# Mutating a minibinder against an ArnR1-like protein

The target is an ArnR1-like winged helix-turn-helix domain-containing protein from Acidilobus.

Target sequence: MEQVLSRSPPRSRLKIYYDVLKSIADENGRARFSHVLSSANLPYDRFIMYLSELEEKGFIIEERGNDGNYLVLTEKGMNFYRELRRMDYFLRGFGLSL

Starting binder: MEKAIKRAERIIDRLYKDREALEYLLEQIEAYEPYFEIFDDDDDLERFLRRLKRYVKRKLRKM

Co-folded model of the target and the binder:
């Protein structure tokens, strides 16, 4: 228990991963770095930390394009995103969510 | 947390009435539980899933 009071409770690591992966998946698996950063709603240093974790796990790779940097879901990343999406749907059936 | 668990138990009692449905539900819980362990994620959701798993197993034993 703990609530403390903070303005809003922080998102769990799994929820942050889900939000990041979803923002890329919604752009057909390849999204501008700035779009993903903005969508994550995180300070830059925390975003970089979570992005590094997702890259280390093999879910996201960086791609340099002619007009800037992109983040791309690997096949492993897309599969992981789909599992998180199913888990979210399952939890919502019991009135919860990621 | 206890209210969410009680509500979920009532949902299970109402919607998952036969062995096949309960076995499917157990399978789903078991598929998702490791994600909270692997990512060392805090929380209420992991505890919630563990309590649901226990409840579903108990119902299966009574059938």
């Amino acid at each position: 228990m703990e609530q403390v009071l903070s303005r809003s409770p922080p998102r769990s690591r799994l929820k942050i991963y889900y939000d990041v992966l979803k923002s890329i998946a919604d752009e057909n698996g390849r999204a501008r770095f700035s779009h993903v950063l903005s969508s994550a709603n995180l300070p830059y240093d925390r975003f970089i930390m979570y992005l590094s974790e997702l890259e280390e796990k093999g879910f996201i790779i960086e791609e340099r394009g002619n007009d800037g940097n992109y983040l791309v879901l690997t096949e492993k990343g897309m599969n992981f995103y789909r599992e998180l999406r199913r888990m979210d749907y399952f939890l919502r059936g019991f009135g919860l969510s990621l | 947390m206890e209210k969410a668990i009680k509500r979920a138990e009532r949902i299970i009692d109402r919607l998952y009435k036969d062995r096949e449905a309960l076995e499917y539900l157990l399978e789903q819980i078991e598929a998702y539980e490791p994600y909270f362990e692997i990512f060392d994620d805090d929380d209420d959701l992991e505890r919630f899933l563990r309590r649901l798993k226990r409840y579903v197993k108990r119902k299966l034993r009574k059938m």

All structures and binding effects here come from computer prediction rather than measurement.

## Alanine 31 to lysine, phenylalanine 48 to tryptophan, leucine 49 to phenylalanine

In the binder's third helix, Phe48 rests on target Phe94 and Leu96, while Leu49 grazes target Phe90 and Leu91. Ala31, in the second helix, has no steady contact.

In silico, this variant's affinity improves over the start. It becomes the working design, which only a predicted improvement replaces.

Trp48 covers all four of those target residues, Phe49 settles against Phe90 and Leu91, and Lys31 forms a salt bridge with target Glu83. The larger rings probably fill this hydrophobic surface better, though the charge pair may also contribute.

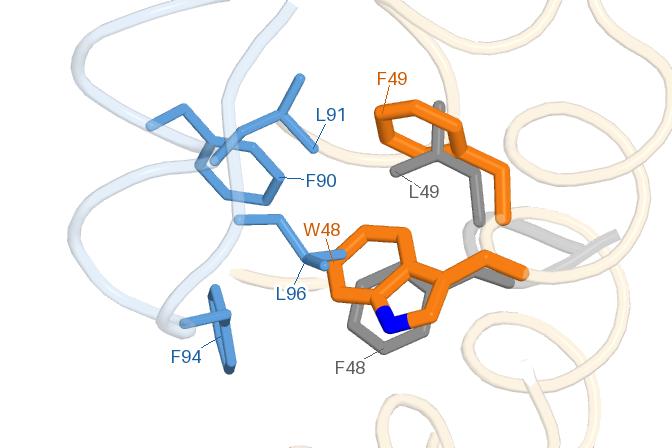
Phenylalanine 48 to tryptophan and leucine 49 to phenylalanine (old gray, new orange) beside target Phe90, Leu91, Phe94 and Leu96 (blue). Each close-up shows one of several predicted models, with close polar atoms joined by dashes; the text goes by what most predictions agree on, which may be fewer bonds.

## Alanine 8 to glycine, tyrosine 35 to isoleucine, phenylalanine 39 to tyrosine

Binder Ala8, in the first helix, touches target Phe94. Tyr35, in the second, meets target Phe80, Leu84 and Met87, and loop residue Phe39 meets target Leu14, Tyr17, Lys57 and Phe80.

I'd flag this set as probably tighter by prediction, and it becomes the working design.

Ile35 adds target Leu14 and Glu83, Tyr39 lies on target Arg13 and Leu14, and Gly8 hardly reaches Phe94. Binder Ile38 gains target Tyr17 and a backbone hydrogen bond to Lys57, while binder Asp41 loses its hydrogen bonds to the target backbone. The compact isoleucine may let the helix end seat more closely.

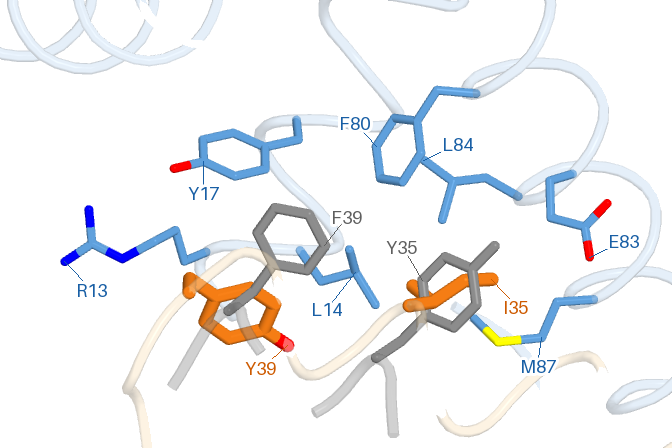
Tyrosine 35 to isoleucine and phenylalanine 39 to tyrosine near target Arg13, Leu14, Phe80 and Met87.

## Tyrosine 32 to phenylalanine, phenylalanine 36 to leucine, aspartate 41 to tyrosine

In the binder's second helix, Tyr32 spans target Glu83, Arg86, Met87 and Phe90, and Phe36 covers target Leu14 and Met87. Loop residue Asp41 forms a salt bridge with target Arg13.

It would seem that these mutations leave predicted affinity lower.

Phe32 loses Glu83, Leu36 only skims its partners, and Tyr41 touches Arg13 without pairing charges. Thinner packing and the missing salt bridge are both plausible causes.

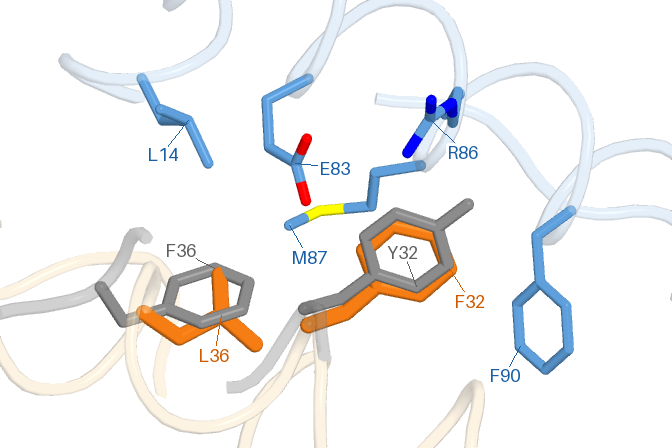
Tyrosine 32 to phenylalanine and phenylalanine 36 to leucine near target Leu14, Glu83 and Met87.

## Tyrosine 24 to glutamate, isoleucine 29 to leucine, lysine 62 to alanine

Binder Ile29, in the second helix, brushes target Phe90. Tyr24 and Lys62 have no steady target contact.

These mutations likely make the modelled binder neither tighter nor looser, so they are not kept.

Leu29 sits more fully on Phe90 and binder Tyr16 gains target Phe94, apparently to little effect. Glu24 and Ala62 remain out of contact.

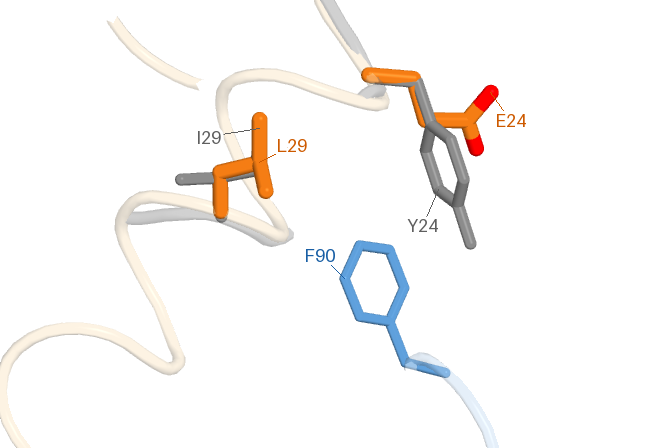
Isoleucine 29 to leucine and tyrosine 24 to glutamate, with target Phe90.

## Tyrosine 16 to glutamine, leucine 25 to arginine, tyrosine 32 to valine

Binder Tyr16, in a loop, grazes target Phe94. Leu25, in the second helix, lies against target Phe90 and Phe94, and Tyr32 covers the patch around target Met87.

A note on this set: it greatly weakens predicted affinity.

No reliable bound arrangement emerges, so the new contacts are unknown. Arginine may put a charge among aromatic rings, and valine may be too short to replace tyrosine.

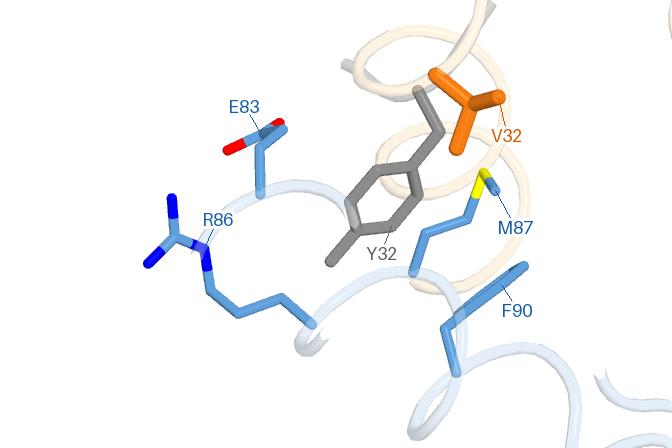
Tyrosine 32 to valine, laid onto the working design's pose, near target Glu83, Arg86, Met87 and Phe90.

## Isoleucine 11 to tyrosine, tyrosine 32 to lysine, aspartate 41 to glutamine

Binder Ile11, in the first helix, touches target Phe94. Tyr32 lies along the target helix from Glu83 to Phe90, and Asp41 pairs with target Arg13.

Within the binding region, these mutations strongly disfavor predicted binding.

Tyr11 keeps Phe94 and hydrogen-bonds to the backbone of target Gly93, but Lys32 loses target Glu83 and Arg86, and Gln41 scarcely reaches Arg13. Losing both the broad ring and the negative charge probably outweighs the new bond.

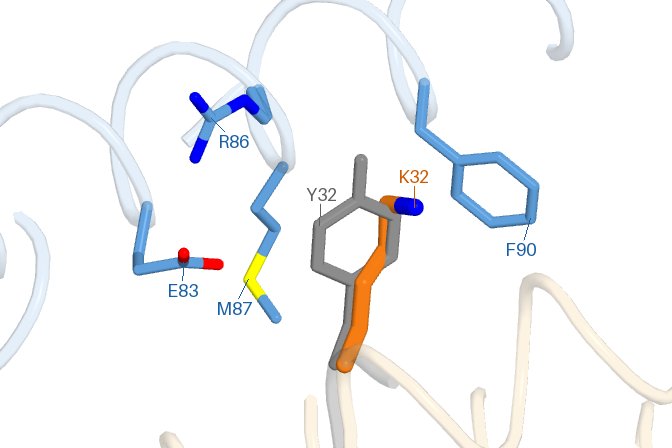
Tyrosine 32 to lysine beside target Glu83, Arg86, Met87 and Phe90.

## Isoleucine 38 to leucine, aspartate 41 to glutamate, phenylalanine 49 to isoleucine

Binder Ile38 ends the second helix against target Tyr17 and Phe80, with a backbone hydrogen bond to Lys57. Asp41 pairs with target Arg13, and Phe49 covers target Met87, Phe90 and Leu91.

In silico, affinity declines sharply relative to the working design.

Glu41 preserves the salt bridge, but Leu38 disengages and Ile49 only brushes Phe90. Lost packing is the likelier cause, suggesting that shape matters even among hydrophobic residues.

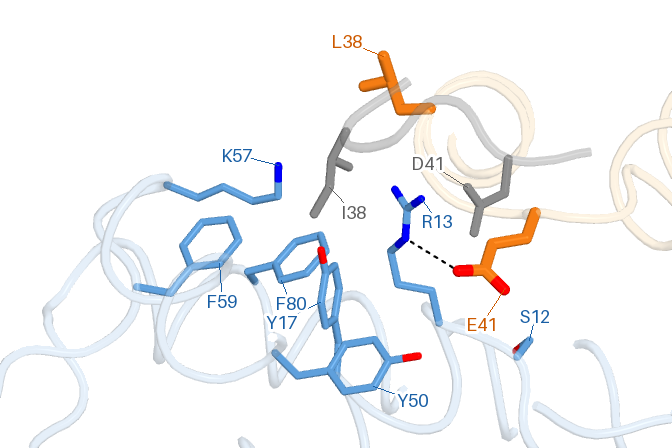
Isoleucine 38 to leucine and aspartate 41 to glutamate near target Arg13, Tyr17, Lys57 and Phe80.

## Tyrosine 39 to arginine, tryptophan 48 to phenylalanine, phenylalanine 49 to leucine

Binder Tyr39 touches target Arg13 and Leu14, while Trp48 and Phe49 share the surface around target Phe90 and Leu91.

I'd flag this design as probably much looser, going by the prediction.

Phe48 loses Phe90, Leu49 makes only glancing contact, and Arg39 loses Leu14 while staying beside Arg13. Restoring the smaller starting residues likely underfills the surface, and the neighboring positive charges may add a penalty.

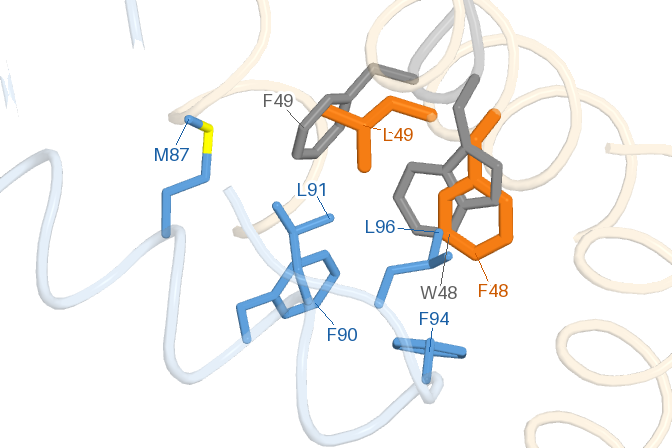
Tryptophan 48 to phenylalanine and phenylalanine 49 to leucine near target Phe90, Leu91 and Phe94.

## Phenylalanine 36 to lysine, aspartate 41 to proline, lysine 62 to glutamate

Binder Phe36 rests on target Leu14 and Met87, Asp41 pairs with target Arg13, and Lys62 has no steady partner.

These mutations likely make a looser binder in the model.

Lys36 keeps Met87 and hydrogen-bonds to target Ser12 but gives up Leu14. Neither Pro41 nor Glu62 engages the target. The new bond seems a poor trade for a ring and a salt bridge.

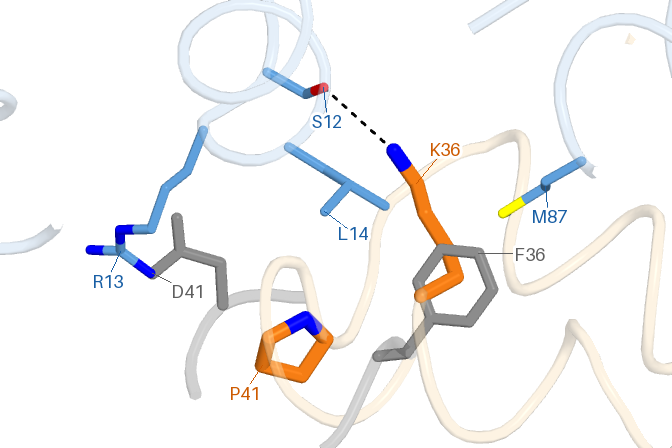
Phenylalanine 36 to lysine and aspartate 41 to proline near target Ser12, Arg13, Leu14 and Met87.

## Tyrosine 32 to aspartate, aspartate 43 to valine, tryptophan 48 to methionine

Binder Tyr32 and Trp48 both cover target Phe90 and its neighbors. Loop residue Asp43 lightly touches target Ser12 and Leu14.

Worth noting for this set: computed affinity weakens greatly.

The binder cannot be placed with confidence. Removing both rings probably strips away central packing, and Asp32 could be repelled by target Glu83.

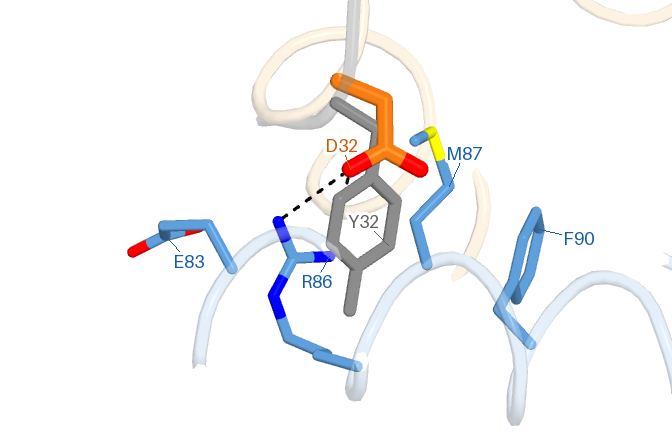
Tyrosine 32 to aspartate beside target Glu83, Arg86, Met87 and Phe90.

## Isoleucine 11 to lysine, glutamine 28 to arginine, isoleucine 38 to valine

Binder Ile11 touches target Phe94, Gln28 in the second helix touches target Phe90, and Ile38 meets target Tyr17, Lys57 and Phe80.

These mutations would seem to leave modelled affinity lower.

Lys11 and Arg28 keep their aromatic partners, and Lys11 bonds to the backbone of target Gly93. Val38 retains the Lys57 bond but trades Tyr17 for target Phe59. That trade, or charges beside hydrophobic rings, may be costly, but the contacts give no clear explanation.

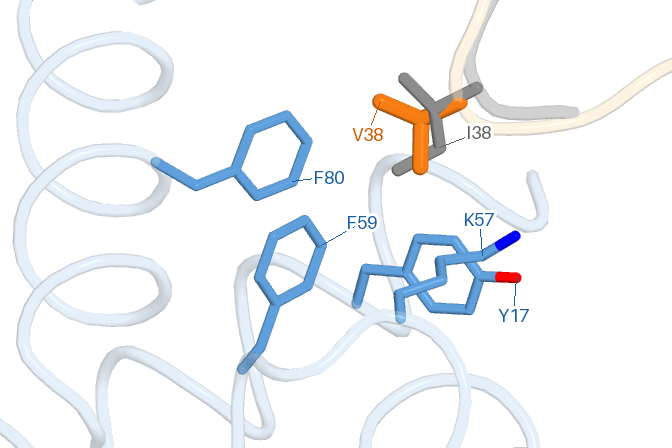
Isoleucine 38 to valine among target Tyr17, Lys57, Phe59 and Phe80.

## Isoleucine 12 to tyrosine, isoleucine 38 to tyrosine, tryptophan 48 to valine

Binder Ile12 meets target Phe94, Ile38 fits against target Tyr17 and Phe80, and Trp48 spans target Phe90, Leu91, Phe94 and Leu96.

These interface mutations strongly disfavor computed binding.

The resulting complex is too uncertain to read contacts from. The tyrosines may crowd sites suited to isoleucine, while valine probably leaves much of the tryptophan's space empty.

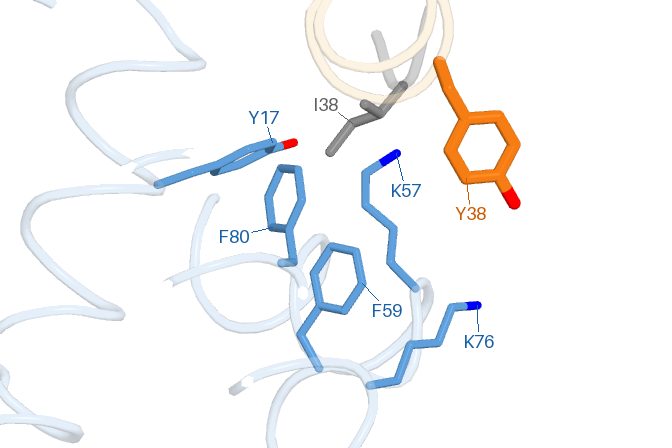
Isoleucine 38 to tyrosine near target Tyr17, Lys57, Phe59 and Phe80.

## Isoleucine 11 to valine, leucine 25 to phenylalanine, leucine 45 to alanine

Binder Ile11 and Leu25 share target Phe94, with Leu25 also on Phe90. Leu45, in the third helix, contacts target Leu91 and Leu98.

In silico, affinity falls far below that of the working design.

Val11 and Phe25 keep their partners, but Ala45 loses contact and the binder shifts, separating binder Ile35 from target Leu84. A gap at position 45 or extra bulk at 25 could be responsible.

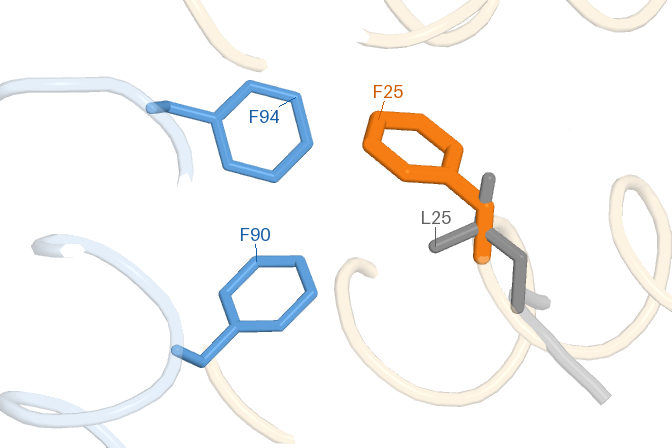
Leucine 25 to phenylalanine beside target Phe90 and Phe94.

## Leucine 25 to isoleucine, isoleucine 35 to proline, aspartate 43 to alanine

Binder Leu25 touches target Phe90 and Phe94, Ile35 nestles among target Leu14, Phe80, Glu83, Leu84 and Met87, and Asp43 skims target Ser12 and Leu14.

The prediction flags this set as probably far looser.

No dependable binding geometry results. Proline lacks the backbone hydrogen a helix needs, so distortion of the second helix is a reasonable, unproven explanation.

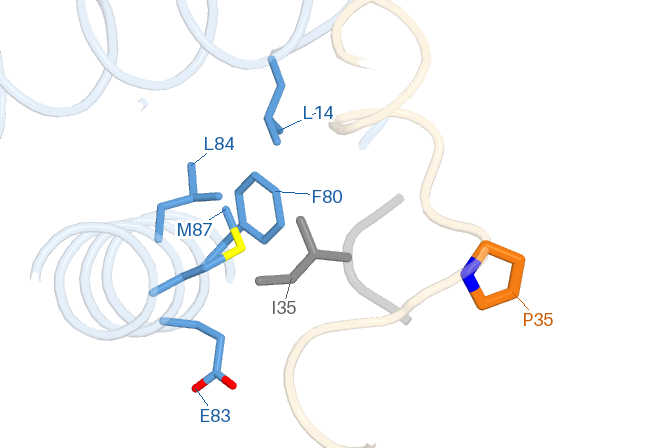
Isoleucine 35 to proline, laid onto the working design's pose, near target Leu14, Phe80, Leu84 and Met87.

## Lysine 31 to leucine, phenylalanine 36 to tryptophan, isoleucine 38 to lysine

In the working design, Lys31 sits near the like-charged target Arg86. Phe36 covers target Leu14 and Met87, and Ile38 meets target Tyr17, Lys57 and Phe80.

These mutations are expected to make a much looser binder.

None of the new side chains holds a steady contact, and binder Ile35 loses target Phe80 and Leu84. Added bulk and charge may unseat the helix end.

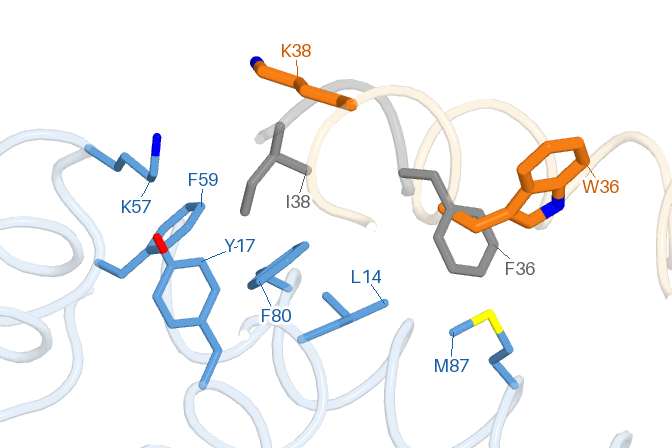
Isoleucine 38 to lysine and phenylalanine 36 to tryptophan near target Leu14, Tyr17, Phe80 and Met87.

## Lysine 31 to leucine, phenylalanine 36 to tryptophan, arginine 47 to tyrosine

Binder Lys31 again starts near target Arg86, and Phe36 on target Leu14 and Met87. Arg47, in the third helix, has no steady contact.

A note on this combination: it sharply weakens predicted affinity.

Trp36 keeps both partners, Leu31 and Tyr47 stay out of contact, and binder Ile38 loses target Tyr17, which hardly explains so large a drop. Suspicion falls on the two mutations shared with the previous design, though neither is tested alone.

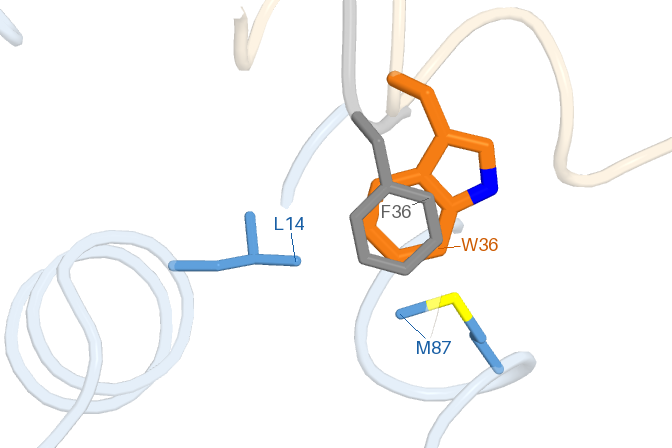
Phenylalanine 36 to tryptophan beside target Leu14 and Met87.

## Isoleucine 11 to lysine, leucine 25 to alanine, aspartate 43 to proline

Binder Ile11 and Leu25 lie on target Phe94, Leu25 also meets target Phe90, and Asp43 grazes target Ser12 and Leu14.

In the binding region, these mutations strongly disfavor modelled binding.

Lys11 again bonds to the backbone of target Gly93, but Ala25 only brushes Phe90 and Pro43 has no steady contact. Binder Ile38 also loses target Tyr17 and Lys57. Reduced hydrophobic cover and an altered loop may both contribute.

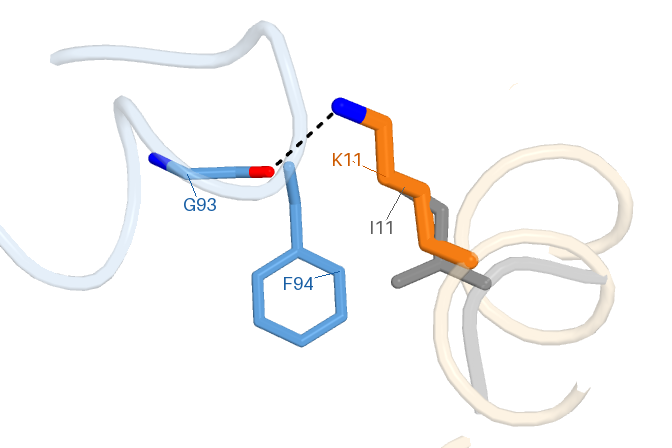
Isoleucine 11 to lysine beside target Gly93 and Phe94.

## The final design and what this target wants

The best design overall is the second, with far better predicted binding than the start. It carries Gly8, Lys31, Ile35, Tyr39, Trp48 and Phe49.

Final binder: MEKAIKRGERIIDRLYKDREALEYLLEQIEKYEPIFEIYDDDDDLERWFRRLKRYVKRKLRKM

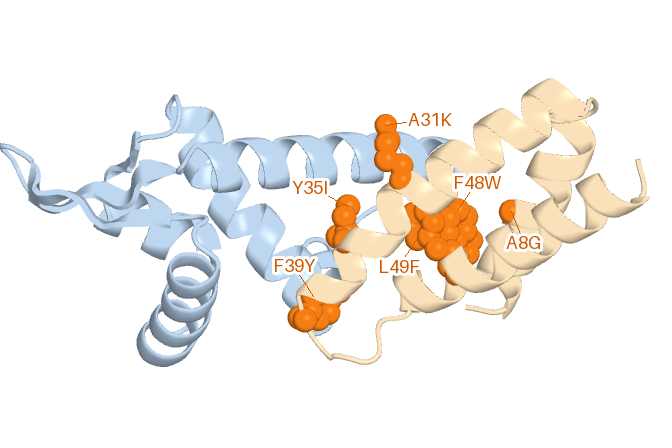
The final complex, with the target pale blue, the binder pale orange and side chains that differ from the start as orange spheres.

The predictions favor broad hydrophobic cover of target Met87, Phe90, Leu91 and Phe94. The binder supplies it with aromatic Tyr32, Trp48 and Phe49, flanked by aliphatic Ile11, Ile12, Leu25 and Leu45. Around target Leu14, Tyr17 and Phe80, they favor closely fitted shapes: isoleucine at binder positions 35 and 38, and phenylalanine at 36. Beside target Arg13, they favor Tyr39 and an acidic residue at 41.

Because mutations come in groups, each preference is an inference. On that basis, avoid shrinking the central aromatics or leucines, putting charges on the hydrophobic face, resizing Phe36, or adding proline to the second helix or the following loop. New hydrogen bonds at the rim do not rescue predicted binding in designs that give up central packing.